# Designing a minibinder around a tryptophan on COG1399

A tryptophan on a short helix is the landmark of this site on the COG1399 protein from Actinomycetota, whose gene clusters with that of ribosomal protein L32p. Nearby lie exposed strands carrying both acidic and nonpolar side chains.

Target, possibly one domain of the protein: MNHSIPLRRPGAEVGDTHEVRAEFSAGPFDLYGRHHEVTKVEAEVGVTRLSEGLHLDVRVVAKVLTACDRTLEPTELELDFGDSEFLSGPNDSEVCVQDWTLDLARYTERALPNEVPMQVFSPGTEPVHPDGDGDEVDPRWRSLDGLFASRS

Starting minibinder, 78 residues: GLLLIIINFHISFMAFLRRAREELERLKRQAGTPKGQLEYYKKYSEYFREAKRNQFILNQMKYEYMKRYGVLPPPIPV

A model of the two together, with the target as the first chain:
Amino acid sequence: MNHSIPLRRPGAEVGDTHEVRAEFSAGPFDLYGRHHEVTKVEAEVGVTRLSEGLHLDVRVVAKVLTACDRTLEPTELELDFGDSEFLSGPNDSEVCVQDWTLDLARYTERALPNEVPMQVFSPGTEPVHPDGDGDEVDPRWRSLDGLFASRS
Amino acid sequence: GLLLIIINFHISFMAFLRRAREELERLKRQAGTPKGQLEYYKKYSEYFREAKRNQFILNQMKYEYMKRYGVLPPPIPV
């Protein structure tokens, strides 16, 4: 499924922010000797109009079904990743923007393999992640979003 | 050893995040103008990309530790 997101909005003024949410699926892929099925992708795109371009914020949460490297049992990964880019022009190949239009599906397909761990373990067989407490990305890394949002 | 390298990198990464937060807060206070907004978002993007690179490196170091020793590195004091 193709998800093309126009980044410019008619009538938007400098300082205006808009968000787009999308839910789609991506194609399967093989990596590290195992097969990966992408069962669900949820994306959130934030766009802020600036005096000299746009700020693009992409956040993707993908569910990927693959095999445990220790037991070979089916194992579901939840991958949370994204990018924050300042766009001074209509094209940016790193985040898959062409003519002020973001190709979310292409972005996800290019970025997702880089987020898959080299080894995958079923719950209860995997090493505890850094910091010992979480199954997710370091909370302090996410706090940049919080500082930027200042939503409360 | 590898553990000390991981600990030192993690501490440096936390220090970077703290400095980035402080700078972004300062820039946010002046982001009420078009020029201030531009500077804020340019720096936000710059710090975000660097944070992402640092997290990737840290994760790779912890992965190598687990491959080498069969256990996760000990938790790093906050």
């Amino acid at each position: 499924m193709n998800h093309s997101i126009p980044l410019r909005r008619p009538g938007a003024e400098v300082g205006d922010t808009h968000e787009v949410r999308a839910e789609f699926s991506a194609g399967p892929f093989d990596l590290y000797g195992r097969h990966h099925e992408v069962t669900k992708v949820e994306a959130e795109v934030g766009v802020t109009r600036l005096s000299e371009g746009l700020h693009l914020d992409v956040r993707v949460v993908a569910k990927v079904l693959t095999a445990c490297d220790r037991t070979l049992e089916p194992t579901e990964l939840e991958l949370d990743f994204g990018d924050s880019e300042f766009l001074s022009g209509p094209n940016d190949s790193e985040v898959c923007v062409q003519d002020w239009t973001l190709d979310l599906a292409r972005y996800t397909e290019r970025a997702l393999p880089n987020e898959v761990p080299m080894q995958v373990f079923s719950p209860g067989t995997e090493p505890v992640h850094p910091d010992g407490d979480g199954d997710e990305v370091d909370p302090r890394w996410r706090s940049l979003d919080g500082l930027f949002a200042s939503r409360s | 050893g590898l553990l000390l390298i991981i600990i030192n990198f993690h501490i440096s990464f936390m220090a970077f995040l703290r400095r980035a937060r402080e700078e972004l807060e300062r820039l946010k206070r002046q982001a009420g103008t078009p020029k201030g907004q531009l500077e804020y978002y340019k720096k936000y993007s710059e710090y975000f990309r660097e944070a992402k690179r640092n997290q990737f490196i840290l994760n790779q170091m912890k992965y190598e530790y687990m491959k080498r020793y069969g256990v996760l590195p000990p938790p790093i004091p906050v």

All structures here were computed rather than measured, as was every gain, loss or tie in binding.

The binder's first helix touched that tryptophan, the target's Trp141, while its second helix ran across the strands. Each variant was made from the working design, meaning the best one so far, and compared with it.

## Leu17Thr/Lys42Leu

What Leu17Thr/Lys42Leu did to predicted binding was weaken it. Leu17 in the first helix had rested against the target's Trp141 and Leu144, and Lys42 in the second against its Phe86. Threonine offers less nonpolar surface, but with no reliable pose for the variant, neither replacement could be singled out.

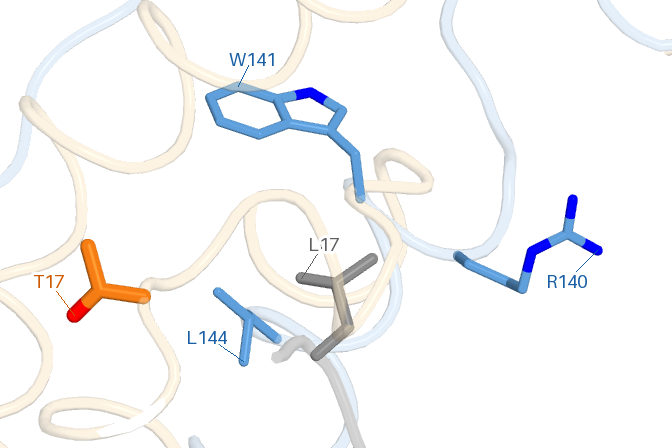
Leu17Thr laid onto the earlier pose near Arg140, Trp141 and Leu144, with the old side chain gray, the new one orange and target residues blue. Throughout, dashed lines are the polar contacts of just the one model drawn; the description keeps to bonds found in a majority of the models.

## Leu17Gly/Ser45His

Leu17Gly/Ser45His yielded a looser binder in the prediction, with no dependable pose. Glycine removed the side chain facing the target's Trp141. In the second helix, Ser45 had hydrogen-bonded to the target's His55, Ser84 and Phe86 backbone, a snug spot that histidine may have crowded.

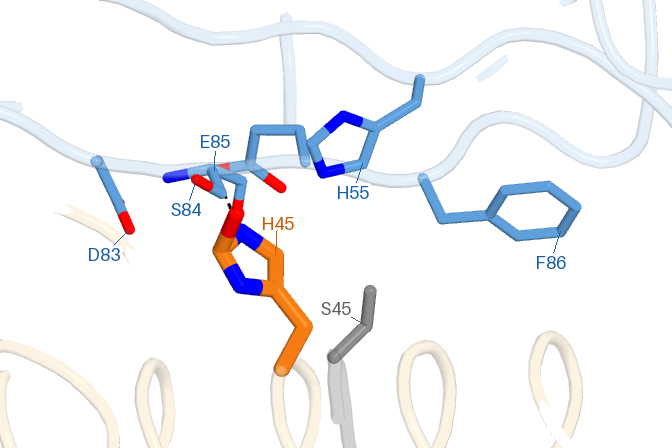
Ser45His beside the target's His55, Ser84, Glu85 and Phe86.

## Leu24Trp

Against the target, Leu24Trp was predicted to perform far better and became the working design. Leu24 in the first helix had made no steady contact, whereas the larger indole reached the target's Phe148 and Ser150. The pose shifted too, letting the binder's Tyr63 hydrogen-bond to the backbone of target Tyr32 and Gly33, so the benefit may not have been purely local.

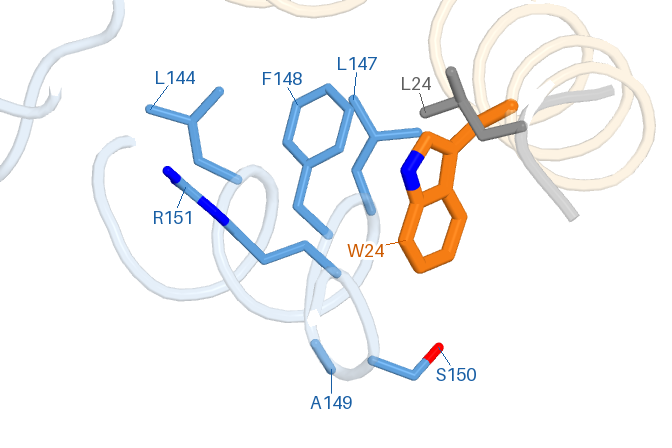
Leu24Trp with the target's Leu147, Phe148 and Ser150.

## Gln55Asn

The Gln55Asn variant's predicted affinity probably stayed level, and it was not kept. This second-helix glutamine had only grazed the target's Asp138, and the shorter amide leaned on Trp141 instead, apparently an even trade.

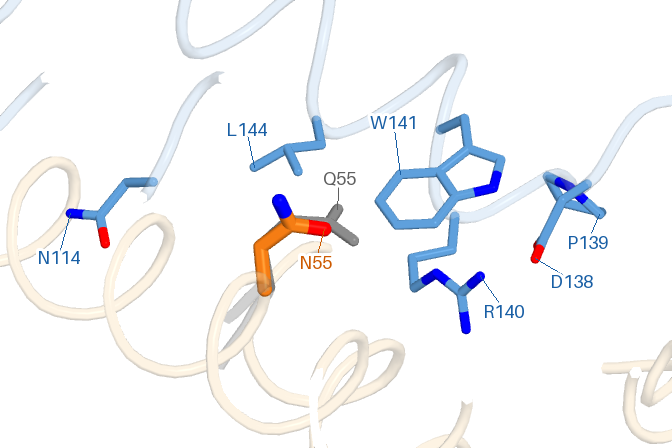
Gln55Asn near the target's Asp138 and Trp141.

## Phe48Glu

What Phe48Glu did to modelled binding was weaken it greatly, leaving no credible pose. Phe48, midway along the second helix, had covered the target's Gly82, Asp83, Ser84 and Leu144. Glutamate probably both lost that packing and put a negative charge beside Asp83.

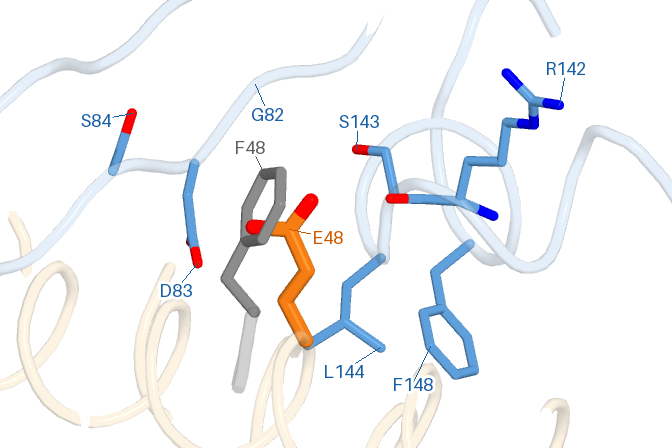
Phe48Glu among the target's Gly82, Asp83, Ser84 and Leu144.

## Arg49Ser/Leu72Ile

Arg49Ser/Leu72Ile gave a much looser predicted binder. Arg49 in the second helix had formed salt bridges with the target's Glu85 and Glu94, while serine merely brushed Ser84 and Glu85. In the binder's tail, Ile72 kept target Gln119 but exchanged Met118 for His129. The lost charge pairs were a plausible cause, though not an isolated one.

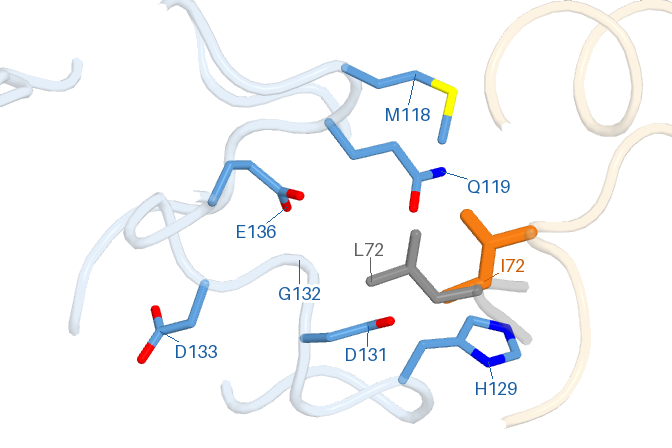
Leu72Ile near the target's Met118, Gln119 and His129.

## Trp24Leu/Lys62Glu

Trp24Leu/Lys62Glu performed worse than the working design in the computation. Leucine gave up the indole's contacts with the target's Phe148 and Ser150. Position 62, late in the second helix, left target Met118 for a salt bridge with Arg140. The pose moved, and the new charge pair seemingly did not cover the losses.

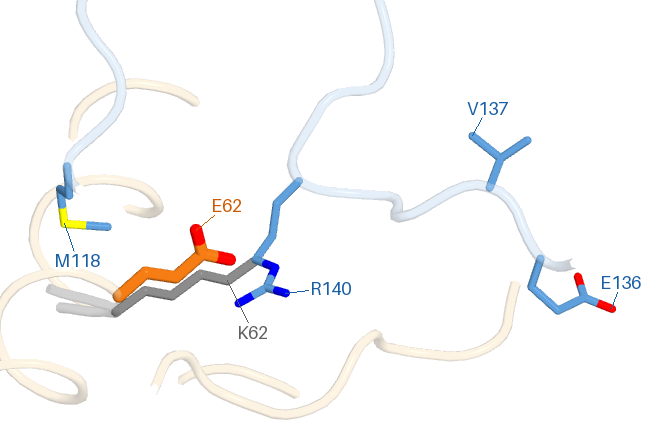
Lys62Glu with the target's Met118 and Arg140.

## Gln37Phe/Arg49Pro

The Gln37Phe/Arg49Pro variant's computed affinity probably sank far below the working design's, and no trustworthy pose emerged. Gln37, early in the second helix, had touched the target's Leo50-bearing loop at Leu50. Proline could not replace Arg49's salt bridges and may also have distorted the helix.

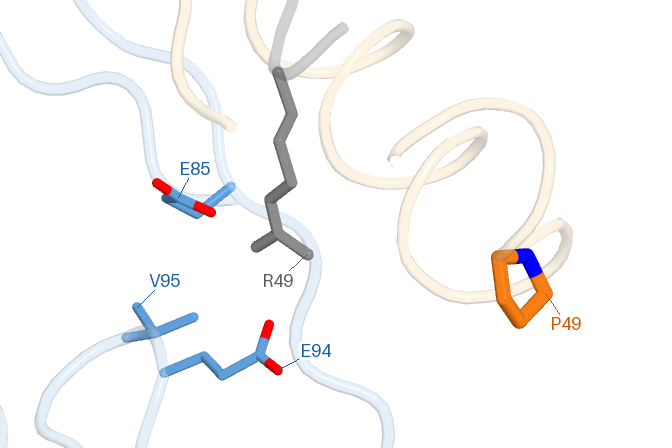
Arg49Pro laid onto the earlier pose near the target's Glu85, Glu94 and Val95.

## Gln37Ala/Ser45Ile

What Gln37Ala/Ser45Ile did to predicted binding was weaken it sharply, again without a reliable pose. Alanine shortened the side chain touching the target's Leu50. Isoleucine lacks the hydroxyl with which Ser45 could bond to target Ser84 and Phe86, and its bulk may have fitted poorly.

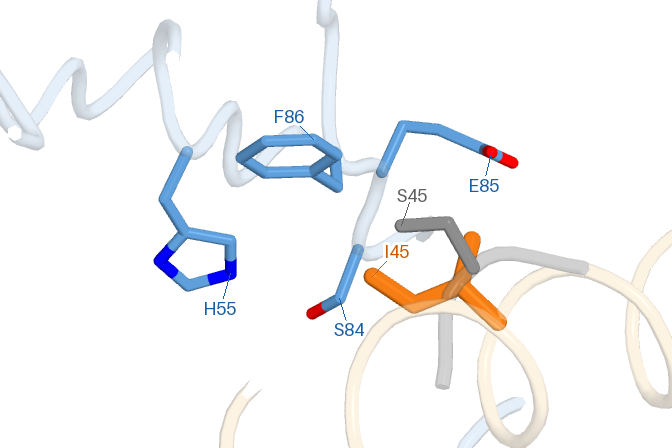
Ser45Ile beside the target's Ser84, Glu85 and Phe86.

## Tyr44Lys/Met66Leu

Tyr44Lys/Met66Leu yielded a tighter predicted binder, and both second-helix replacements were carried forward. Tyr44 had lain against the target's Ser84 and Phe148. Lysine kept Ser84, formed a salt bridge with Asp57 and hydrogen-bonded to the Leu147 backbone. Leu66 added target Met118 to methionine's contact with Gln119. Either charge pairing or nonpolar packing could have supplied the gain.

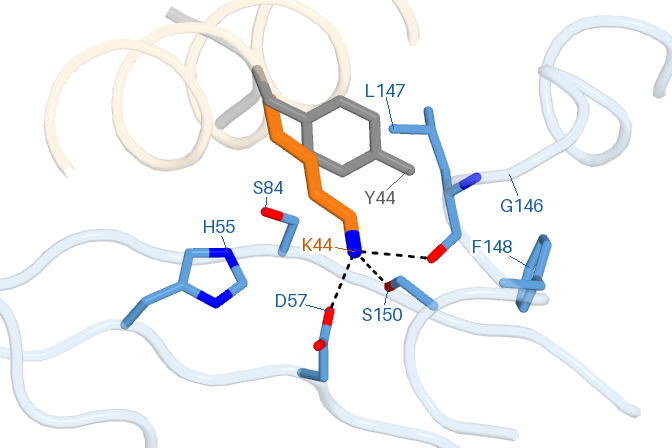
Tyr44Lys with the target's Asp57, Ser84, Leu147 and Phe148.

## Leu58Met

Against the target, Leu58Met was computed to perform on par with the working design and was set aside. Neither side chain at this second-helix position held a steady target contact. Elsewhere, the binder's Asn59 gained a hydrogen bond to the target's Asn114 backbone, while two neighbors lost touch with Trp141.

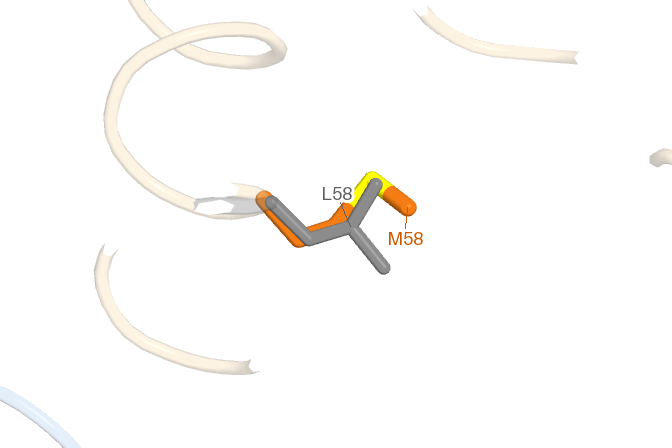
Leu58Met, with no target residue close enough to be drawn.

## Tyr41Phe/Tyr63Arg

The Tyr41Phe/Tyr63Arg variant's predicted affinity probably fell far below the working design's. In the second helix, Phe41 preserved tyrosine's packing on the target's Thr48, Leu50 and His55. Arg63 kept target Met118 but hydrogen-bonded to Tyr32 where the ring had packed against it. The pose shifted, costing the binder's Lys52 its links to target Glu85 and Asn114, though which replacement drove this was unclear.

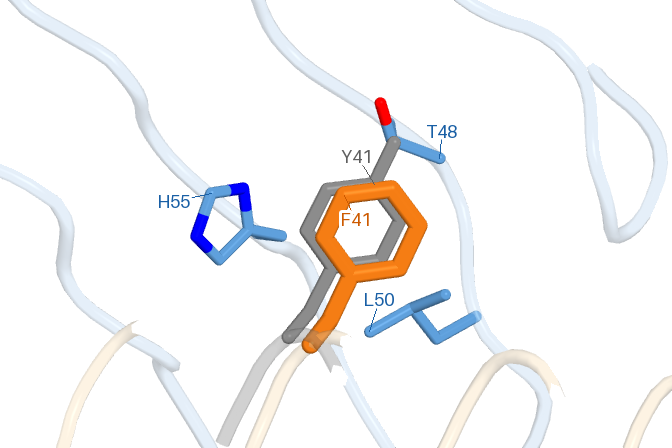
Tyr41Phe against the target's Thr48, Leu50 and His55.

## Lys52Glu

What Lys52Glu did to modelled binding was weaken it severely, with no convincing pose left. Lys52 in the second helix had touched the target's Trp141 and formed salt bridges with Asp83 and Glu85. Reversing its charge presumably turned attraction into repulsion.

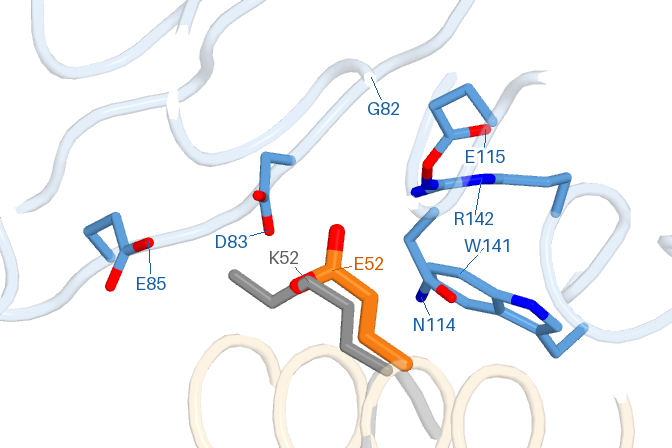
Lys52Glu laid onto the earlier pose near the target's Asp83, Glu85 and Trp141.

## Leu17Ile

Leu17Ile gave a predicted binder equivalent to the working design and was not adopted. Isoleucine lost the target's Leu144 but still met Trp141, suggesting that a similar-sized nonpolar side chain was enough.

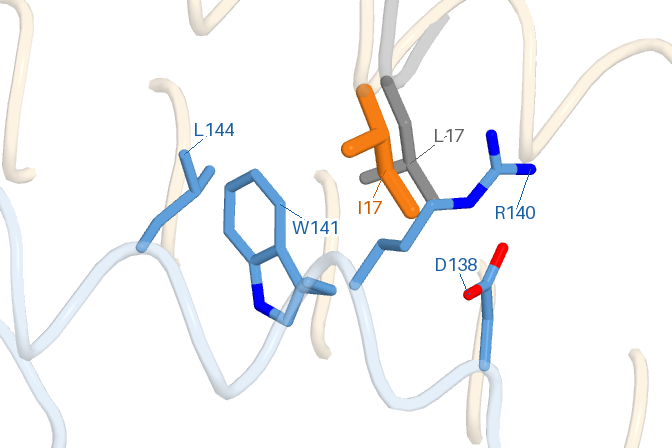
Leu17Ile beside the target's Trp141 and Leu144.

## Trp24Leu/Leu38Thr

Trp24Leu/Leu38Thr performed about level in the prediction, so the working design stood. Trp24 had by then settled on the target's Gly146 and Leu147, while leucine only skimmed Leu144. In the second helix, Thr38 gave up most of leucine's packing on target Leu50, Glu52 and Phe86. A new salt bridge from binder Lys42 to Glu52 may have compensated.

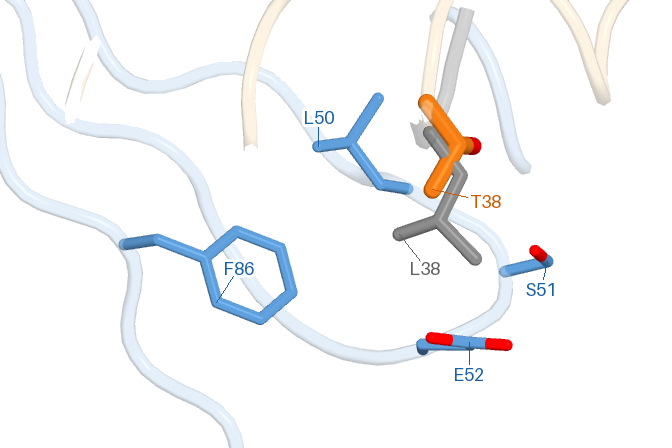
Leu38Thr near the target's Leu50, Glu52 and Phe86.

## Trp24Leu/Leu58Met

The Trp24Leu/Leu58Met variant's computed affinity probably rose, and it became the working design. Leu24 kept the target's Leu147, while Met58 still had no steady partner. In a shifted pose, binder Leu17 reached target Phe148, and binder Lys52 traded its salt bridge with Glu85 for one with Glu115. Since Leu58Met alone had been neutral, the smaller residue at 24 may have helped the binder reseat in this background.

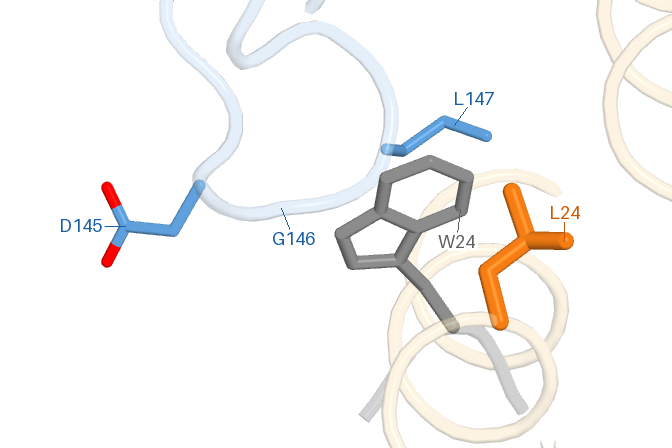
Trp24Leu beside the target's Asp145, Gly146 and Leu147.

## Tyr41Ile/Leu72Val

What Tyr41Ile/Leu72Val did to predicted binding was weaken it, so it was dropped. Ile41 kept the target's Leu50 and His55 and added Phe86, but the shorter Val72 lost Met118 and held only Gln119. The pose also shifted, breaking the contact between binder Leu17 and target Phe148. These losses may have outweighed the gains.

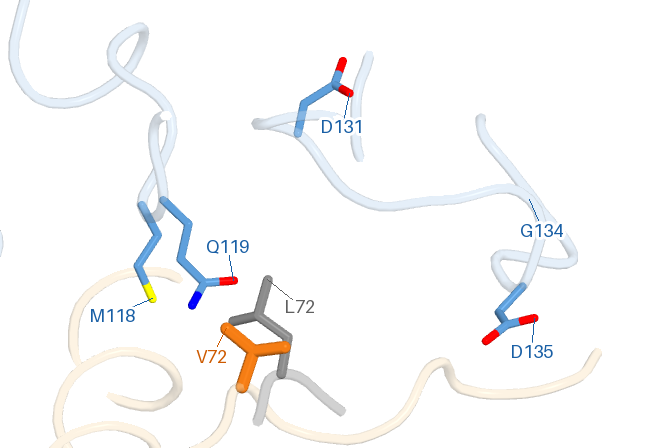
Leu72Val near the target's Met118 and Gln119.

## What this target wants from a binder

The best design overall carried Tyr44Lys/Leu58Met/Met66Leu, with leucine restored at 24. It was predicted to bind far better than the start, with a confidently modelled interface.

Final sequence: GLLLIIINFHISFMAFLRRAREELERLKRQAGTPKGQLEYYKKKSEYFREAKRNQFIMNQMKYEYLKRYGVLPPPIPV

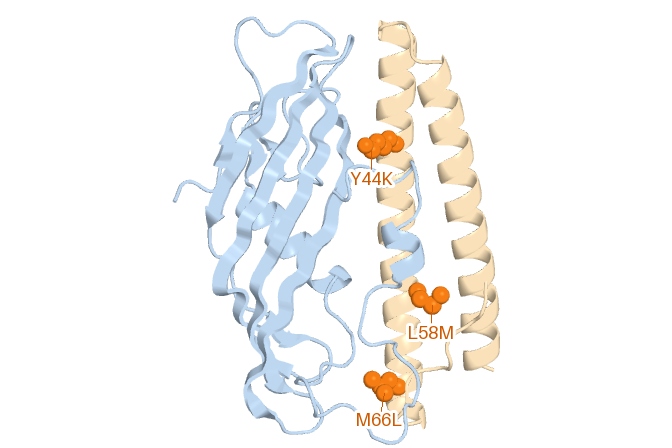
The final complex, with the target pale blue, the binder pale orange and side chains that differ from the start as orange spheres.

The predictions favored a second helix that brought positive charge to the target's acidic residues: binder Lys44 to Asp57, Arg49 to Glu85 and Lys52 to Glu115. Among them sat Phe48, covering target Asp83, Ser84, Leu147 and Phe148, and a small Ser45 close against the strand. The evidence was clearest for 48 and 52, where single replacements were tested.

Nonpolar packing flanked this center. Binder position 17 suited leucine or isoleucine against target Trp141, and Tyr41 lay on target Leu50 and His55. Binder Tyr63, Leu66 and Leu72 gathered around target Met118. The preferred size at 24 seemed to depend on the rest of the design.

Above all, the predictions argued against glutamate at 48 or 52. From paired replacements, they also cautioned against bulk at 45, losing arginine at 49, small residues at 17, and changes at 72 that gave up the target's Met118.